The binder covers a surface of the target formed mainly by one helix and a neighbouring stretch of strand and loop, where arginines flank a tyrosine and several nonpolar side chains. The target is a helix-turn-helix domain-containing protein from Actinomycetes, and the binder is a helical miniprotein of 80 residues. All structures and effects on binding described here are a prediction model's plausible estimates, and none has been measured.

Target sequence: MDASPTTEQRAYASPQRHAPTLAEIRGWPATVDVPAAALALGLSRSHAYALARAGQFPAQVLIAGGRMRVITASLLELLSCGPERPASGHIGGVA

Starting binder, the first working design: SNSPEDLLIILNDFVEDANKGGDIDIDDAKLVIKIIIDIKKGGKKLSKKLRRKLRQFVRIYKKSPGPDKKDIKKLEKLIN

Structure prediction before any mutation:
Amino acid sequence: MDASPTTEQRAYASPQRHAPTLAEIRGWPATVDVPAAALALGLSRSHAYALARAGQFPAQVLIAGGRMRVITASLLELLSCGPERPASGHIGGVA
Amino acid sequence: SNSPEDLLIILNDFVEDANKGGDIDIDDAKLVIKIIIDIKKGGKKLSKKLRRKLRQFVRIYKKSPGPDKKDIKKLEKLIN
Repeated sequence: MDASPTTEQRAYASPQRHAPTLAEIRGWPATVDVPAAALALGLSRSHAYALARAGQFPAQVLIAGGRMRVITASLLELLSCGPERPASGHIGGVA
Repeated sequence: SNSPEDLLIILNDFVEDANKGGDIDIDDAKLVIKIIIDIKKGGKKLSKKLRRKLRQFVRIYKKSPGPDKKDIKKLEKLIN
């Protein structure tokens, strides 16, 4: 009962300076703001907003209630099905 | 077809982040300038609501670390 407070205090769309892992994204709310999505995609927030405005954002964007939101599942689909070759590196255990 | 509405959405996000302790940086200001110019090229006016939010954005940006003074002047001219 005592382990949750620190984890719960993390803001869902708070400014993050590190790219999230897929596991971290799976724990996100159903939608996130554009800056959080940008960090996941390796884009600056300004570039991500420019893409979203142009209808060219690589994940799904919805506009509801005067807010621009990115659907978390679409980020996961993009990052899981995208150009990621089996990242095991085929023979990546050479070291 | 939604350029003024898109700008309001983006400004609301920036202001809300600033209310939570975030900053508005140089690239944010440049994005906003670009969108205002696009709106004006489209022959549309900035509504009273949008101008009010833009003034709020500029006030926050002025207080941020390292604001670009040229961009502040440009924003102020574009809002009027």

## Design 1

Binder Ile9 changes to Val and Asp28 to Glu. Ile9, in the first helix, rests on target Ile63, Gly66, Arg67 and Met68. Asp28, in the second, forms a salt bridge with target Arg45 and hydrogen bonds with target Ser46. The variant's predicted affinity decreases, and the model cannot place it reliably. A shorter side chain at 9 or a displaced carboxylate at 28 could be responsible.

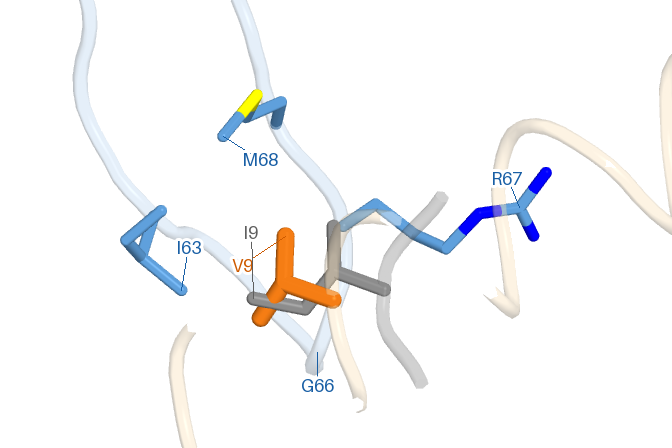
Ile9 to Val beside target Ile63, Gly66, Arg67 and Met68, with the old side chain gray, the new one orange and target residues blue. Each close-up shows one of several predicted models, with close polar atoms joined by dashes; the text goes by what most predictions agree on, which may be fewer bonds.

## Design 2

Binder Asp17 becomes Glu, Leu31 becomes Val and Ile35 becomes Tyr. Asp17 pairs with target Arg45, Leu31 lies against target Ser46 and Ala50, and Ile35 against target Arg53. Under these substitutions, modelled affinity moves sharply downward, with no dependable pose. Valine may fall short of the target helix, or tyrosine may crowd Arg53.

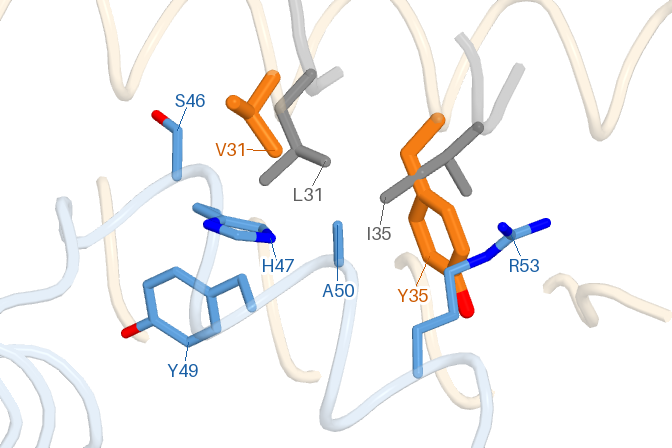
Leu31 to Val and Ile35 to Tyr, overlaid on the earlier pose, near target Ser46, Ala50 and Arg53.

## Design 3

The binder substitutions are Ile24 to Asp, Asp25 to Trp and Leu31 to Tyr. The first two are loop residues that only graze target Arg45, while Leu31 contacts target Ser46 and Ala50. Together they make predicted binding much weaker, and the complex is uncertain. An aromatic ring may fit poorly at 31, although an altered loop could also explain the loss.

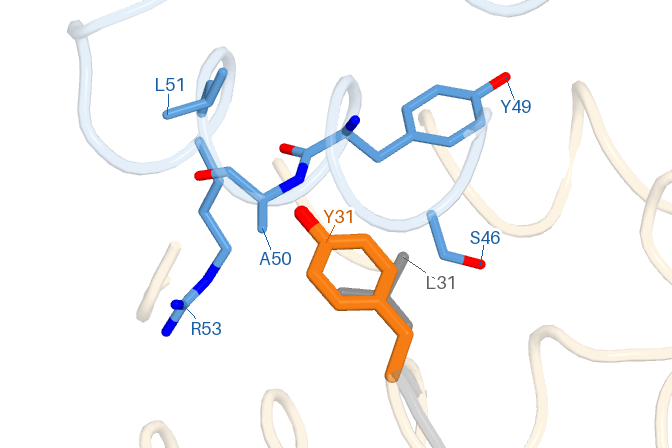
Leu31 to Tyr, overlaid on the earlier pose, facing target Ser46, Tyr49 and Ala50.

## Design 4

Binder Asp23 changes to Gln and Asp28 to Asn. Loop residue Asp23 makes a backbone hydrogen bond with target Arg45, and Asp28 engages both Arg45 and Ser46. In the model, this variant looks like a far worse binder than the working design and has no trustworthy placement. Amides can still hydrogen bond, but they lack the negative charge that probably suits Arg45.

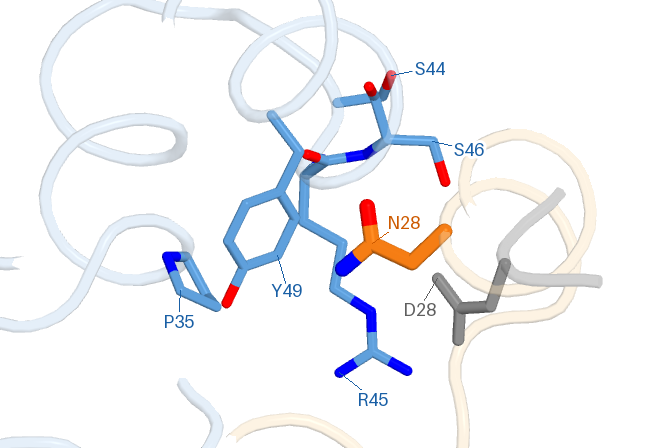
Asp28 to Asn, overlaid on the earlier pose, near target Arg45 and Ser46.

## Design 5

Binder Ile10, which leans on target Tyr49, becomes Tyr, and Asp28, a partner of target Arg45 and Ser46, becomes Thr. Computed affinity decreases greatly, and the binder's position is unresolved. Threonine cannot form the salt bridge, and a rigid ring at 10 may be hard to accommodate beside Tyr49.

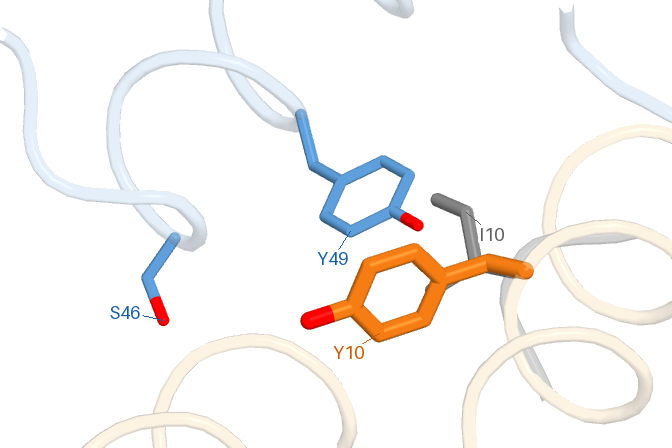
Ile10 to Tyr, overlaid on the earlier pose, with target Ser46 and Tyr49.

## Design 6

Binder Ile24, at the fringe of target Arg45, changes to Leu, and Leu31, over target Ser46 and Ala50, changes to Glu. Predicted affinity moves steeply downward, and no reliable complex emerges. The loop substitution is chemically mild, so the likelier cause is a charge placed where leucine makes nonpolar contact.

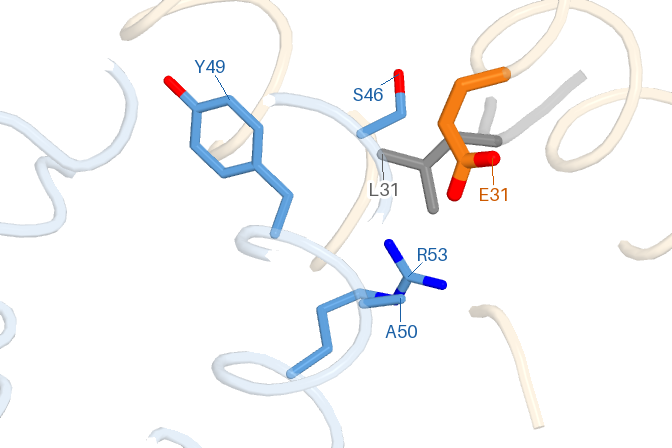
Leu31 to Glu beside target Ser46, Tyr49, Ala50 and Arg53.

## Design 7

Binder Asp38 becomes Glu and Glu76 becomes Lys. Asp38, in the second helix, forms a salt bridge with target Arg53, whereas Glu76, in the fourth, has no persistent contact with the target. The pair makes predicted binding much stronger, and this variant becomes the working design.

Glu38 keeps the salt bridge and also lies against Arg53, while Lys76 stays clear of the target. Binder Ile10 trades target Tyr49 for Met68, and binder Asp13 gains packing against Met68 and a hydrogen bond to its backbone. Binder Ile9 loses Met68, and Asp28 loses its backbone hydrogen bond with target Ser46. Glutamate's extra reach may let the binder settle differently, but its effect cannot be separated from that of Lys76.

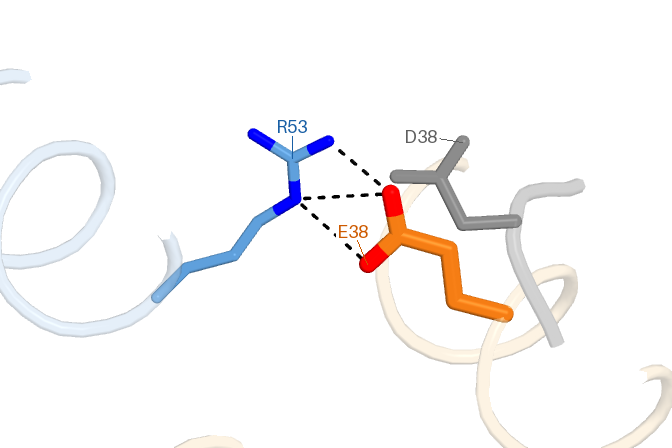
Asp38 to Glu next to target Arg53.

## Design 8

Binder Phe14 changes to Met and Lys34 to Asp. Phe14, in the first helix, covers target Arg45, Ser46 and Tyr49, and Lys34 lies against target Arg53 despite their like charges. The variant is predicted to be a much poorer binder than the working design, and its pose is doubtful. An acid near Arg53 would seem favorable, so charge alone does not explain this. Lost packing from either side chain may contribute.

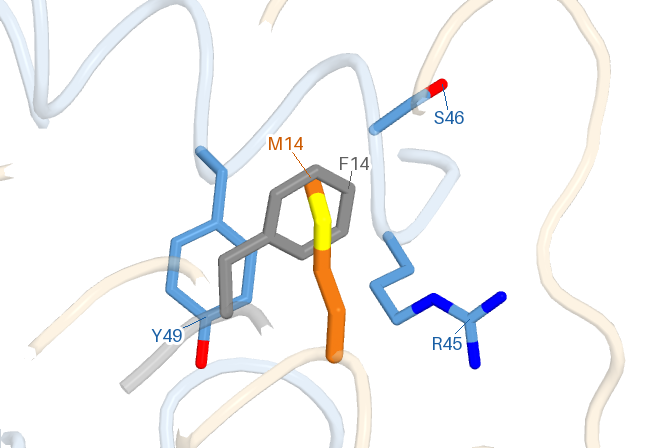
Phe14 to Met, overlaid on the earlier pose, with target Arg45, Ser46 and Tyr49.

## Design 9

Binder Ile10 and Phe14 both become Met. They sit one helical turn apart, Ile10 on target Met68 and Phe14 on target Arg45, Ser46 and Tyr49. Modelled affinity decreases markedly, without a credible pose. Both side chains remain nonpolar, and the known contacts offer no clear explanation.

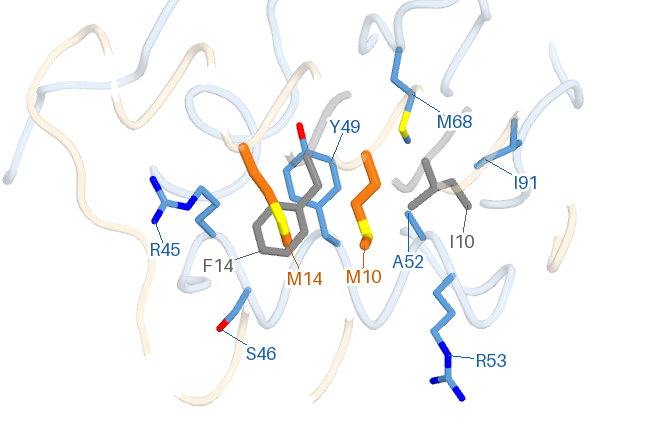
Ile10 to Met and Phe14 to Met, overlaid on the earlier pose, near target Arg45, Tyr49, Arg53 and Met68.

## Design 10

The binder substitutions are Ile10 to Met and Asp13 to Tyr. Ile10 touches target Met68, and Asp13 lies against target Tyr49 and Met68, hydrogen bonding to the former and to the backbone of the latter. Expected affinity moves far downward, and the model settles on no firm arrangement. A bulky tyrosine probably cannot reproduce the short polar links of aspartate, though Met10 may share responsibility.

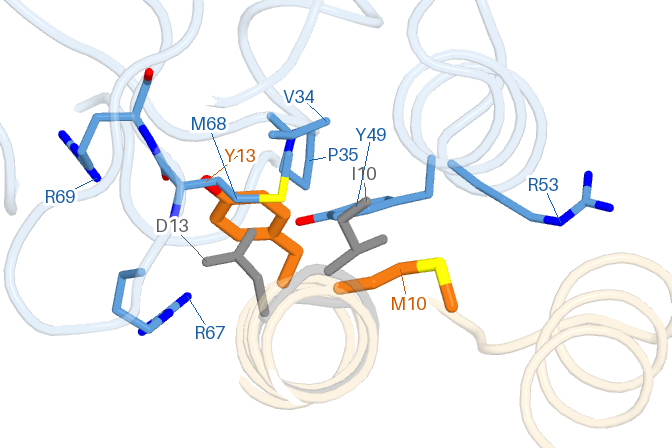
Asp13 to Tyr and Ile10 to Met, overlaid on the earlier pose, near target Tyr49, Arg67 and Met68.

## Design 11

Binder Lys34 changes to Pro and Glu38 to Val. Both original residues lie against target Arg53, and Glu38 forms a salt bridge with it. These substitutions make computed binding much weaker. Neither new residue keeps a lasting contact with the target. Valine has no charge to offer Arg53, and proline may distort the second helix.

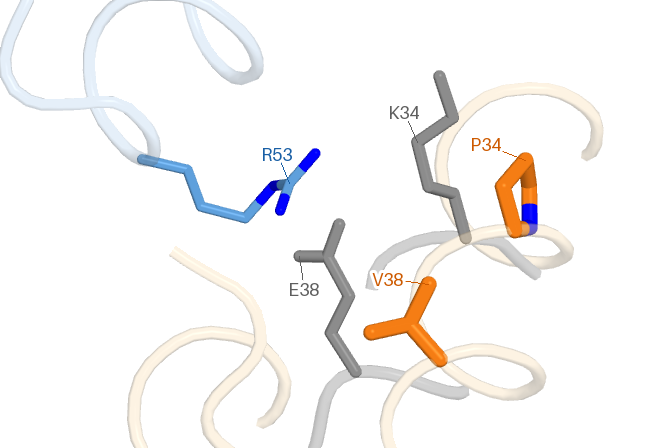
Glu38 to Val and Lys34 to Pro near target Arg53.

## Design 12

Binder Phe14 becomes Leu, Ala18 becomes Ile and Leu31 becomes Gln. Phe14 contacts target Arg45, Ser46 and Tyr49, Ala18 only brushes Arg45, and Leu31 in the working design spans target Ser46, Tyr49 and Ala50. The prediction shows a far worse binder, with no secure placement. A polar amide at 31 may suit this patch poorly, although the other substitutions also reshape the binding face.

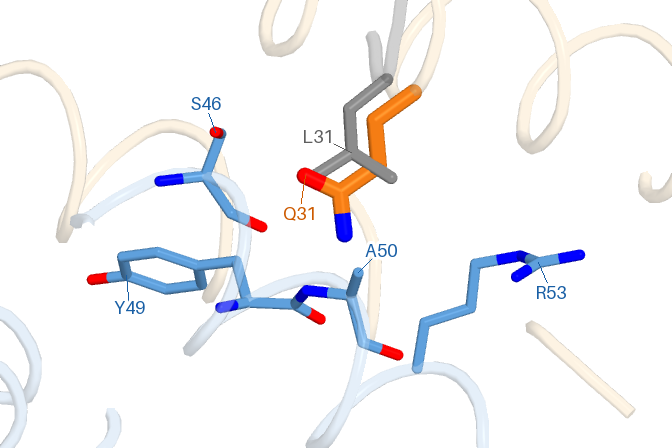
Leu31 to Gln, overlaid on the earlier pose, against target Ser46, Tyr49 and Ala50.

## Design 13

Binder Asn2 changes to Glu, Leu31 to Asn and Lys34 to Asp. Asn2, in the opening loop, hydrogen bonds to the backbone of target Ala52 and Arg53. Leu31 covers target Ser46, Tyr49 and Ala50, and Lys34 touches Arg53. Predicted affinity decreases substantially, and the pose is unreliable. Glutamate lacks asparagine's hydrogen bond donor, and the shorter, polar residues at 31 and 34 probably pack less well.

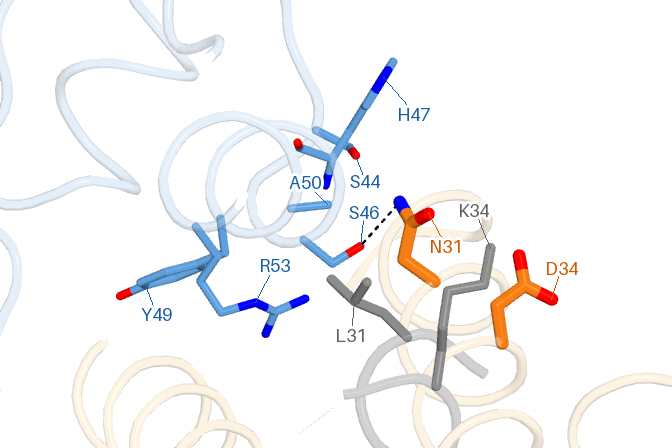
Leu31 to Asn and Lys34 to Asp near target Ser46, Tyr49, Ala50 and Arg53.

## Design 14

Binder Asn2 becomes Gln, Leu7 becomes Phe and Leu31 becomes Glu. Asn2 bonds to the target backbone at Ala52 and Arg53, Leu7 scarcely reaches Arg53, and Leu31 rests on target Ser46, Tyr49 and Ala50. Modelled affinity moves strongly downward, leaving the complex ill defined. The glutamate at 31, shared with design 6, is a plausible cause, but neither design tests it alone.

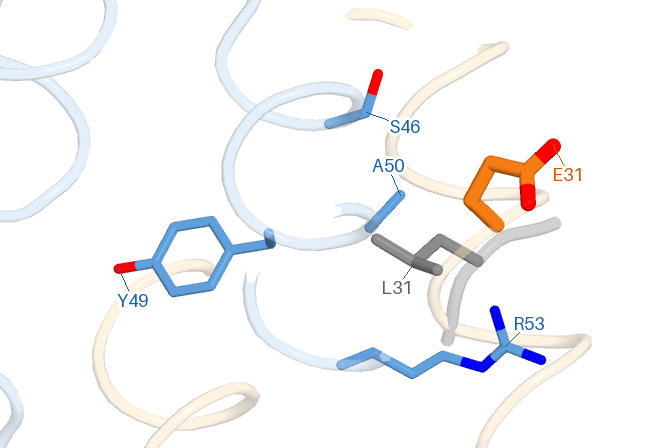
Leu31 to Glu, overlaid on the earlier pose, with target Ser46, Tyr49, Ala50 and Arg53.

## Design 15

The binder substitutions are Ile10 to Met, Phe14 to Met and Glu16 to Asp, all in the first helix. Ile10 contacts target Met68, Phe14 covers target Arg45, Ser46 and Tyr49, and Glu16 by now only skims target Arg67. The combination makes predicted binding stronger, and it is carried forward as the working design.

Met10 reaches target Tyr49, Ala52 and Arg53 as well as Met68, while Met14 retains the partners of phenylalanine. Binder Asn2 gains packing against Arg53, Lys34 is no longer close to that like charge, and Asp13 stops packing against Tyr49 and Met68. The reach of Met10 looks useful, yet the same methionines fare badly in design 9. The only difference is Asp16, which has no stable target contact, so the contacts do not explain its benefit in this background.

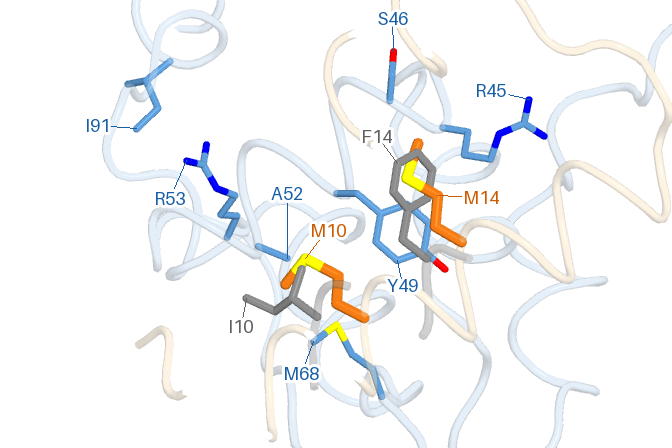
Ile10 to Met and Phe14 to Met among target Arg45, Ser46, Tyr49, Ala52, Arg53 and Met68.

## Design 16

Binder Ile9 changes to Met, and Asp23 and Asp28 both change to Gln. Ile9 sits on target Ile63, Gly66 and Arg67, and in the working design both aspartates form salt bridges with target Arg45. In the model, the variant looks like a considerably worse binder.

The pose shifts and both salt bridges vanish, although Gln23 keeps a backbone hydrogen bond with Arg45 and Gln28 touches target Ser46. Met9 loses Arg67. Binder Asn12 now meets Arg67 and Asp13 engages target Tyr49, but Met10 leaves target Ala52, and the hydrogen bonds from Asn2 and Asp13 to the target backbone are lost. As in design 4, removing negative charge around Arg45 is a likely contributor.

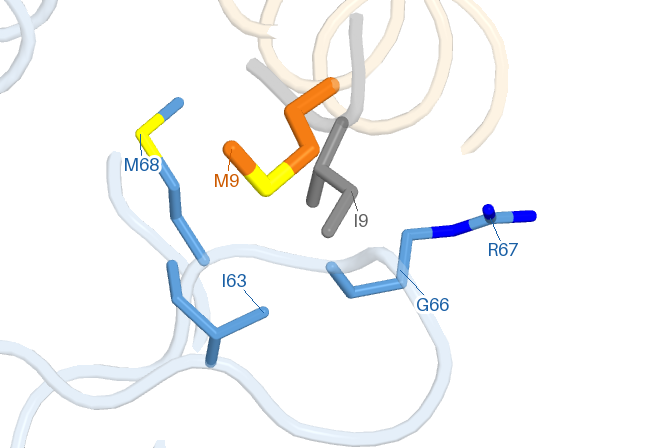
Ile9 to Met beside target Ile63, Gly66, Arg67 and Met68.

## Design 17

Binder Asp6 becomes Ser, Ile9 becomes Thr and Met14 becomes Ala. Asp6 is marginally in contact with target Ile63, Ile9 lies on Ile63, Gly66 and Arg67, and Met14 covers target Arg45, Ser46 and Tyr49. Predicted affinity decreases steeply, and no convincing pose is found. The smaller residues at 9 and 14 probably leave too little nonpolar surface against the target.

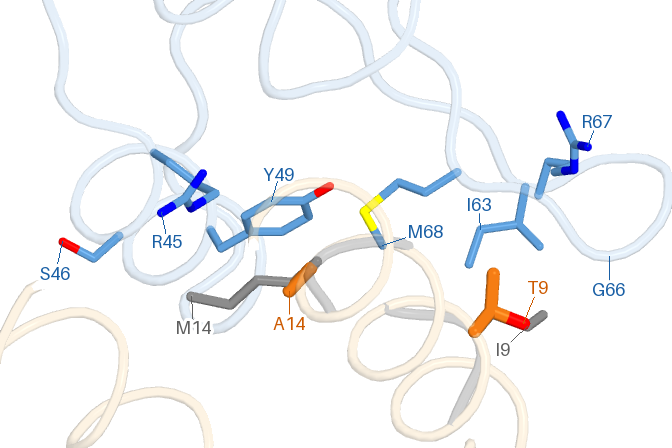
Ile9 to Thr and Met14 to Ala, overlaid on the earlier pose, near target Arg45, Tyr49, Ile63 and Arg67.

## The resulting binder

Design 15 is the best overall, with a confidently modelled interface and far stronger predicted binding than the starting binder. It carries Ile10 to Met, Phe14 to Met, Glu16 to Asp, Asp38 to Glu and Glu76 to Lys.

Final sequence: SNSPEDLLIMLNDMVDDANKGGDIDIDDAKLVIKIIIEIKKGGKKLSKKLRRKLRQFVRIYKKSPGPDKKDIKKLKKLIN

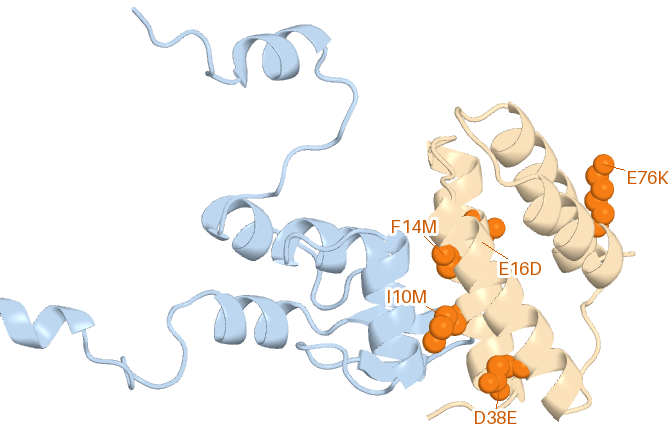
The whole final complex, with the target pale blue, the binder pale orange and side chains that differ from the start as orange spheres.

The predictions favor a nonpolar centre flanked by acids. Binder Met10, Met14 and Leu31 surround target Tyr49, while binder Ile9 covers target Ile63, Gly66 and Arg67. Binder Asp17, Asp23 and Asp28 pair with target Arg45, and binder Glu38 with target Arg53. Binder Asn2 and Asp13 add hydrogen bonds to the target backbone at Arg53 and Met68. The methionine pair is favored with Asp16 and disfavored with Glu16.

The predictions disfavor removing the acids at 23, 28 or 38, lengthening Asp28, placing tyrosine at 10 or 13, reducing 14 to alanine, and putting aspartate or proline at 34. Every tested replacement of Ile9 or Leu31 also accompanies weaker predicted binding. Because each design combines substitutions, these preferences are inferred from recurring patterns and modelled contacts, and are less certain for any single residue.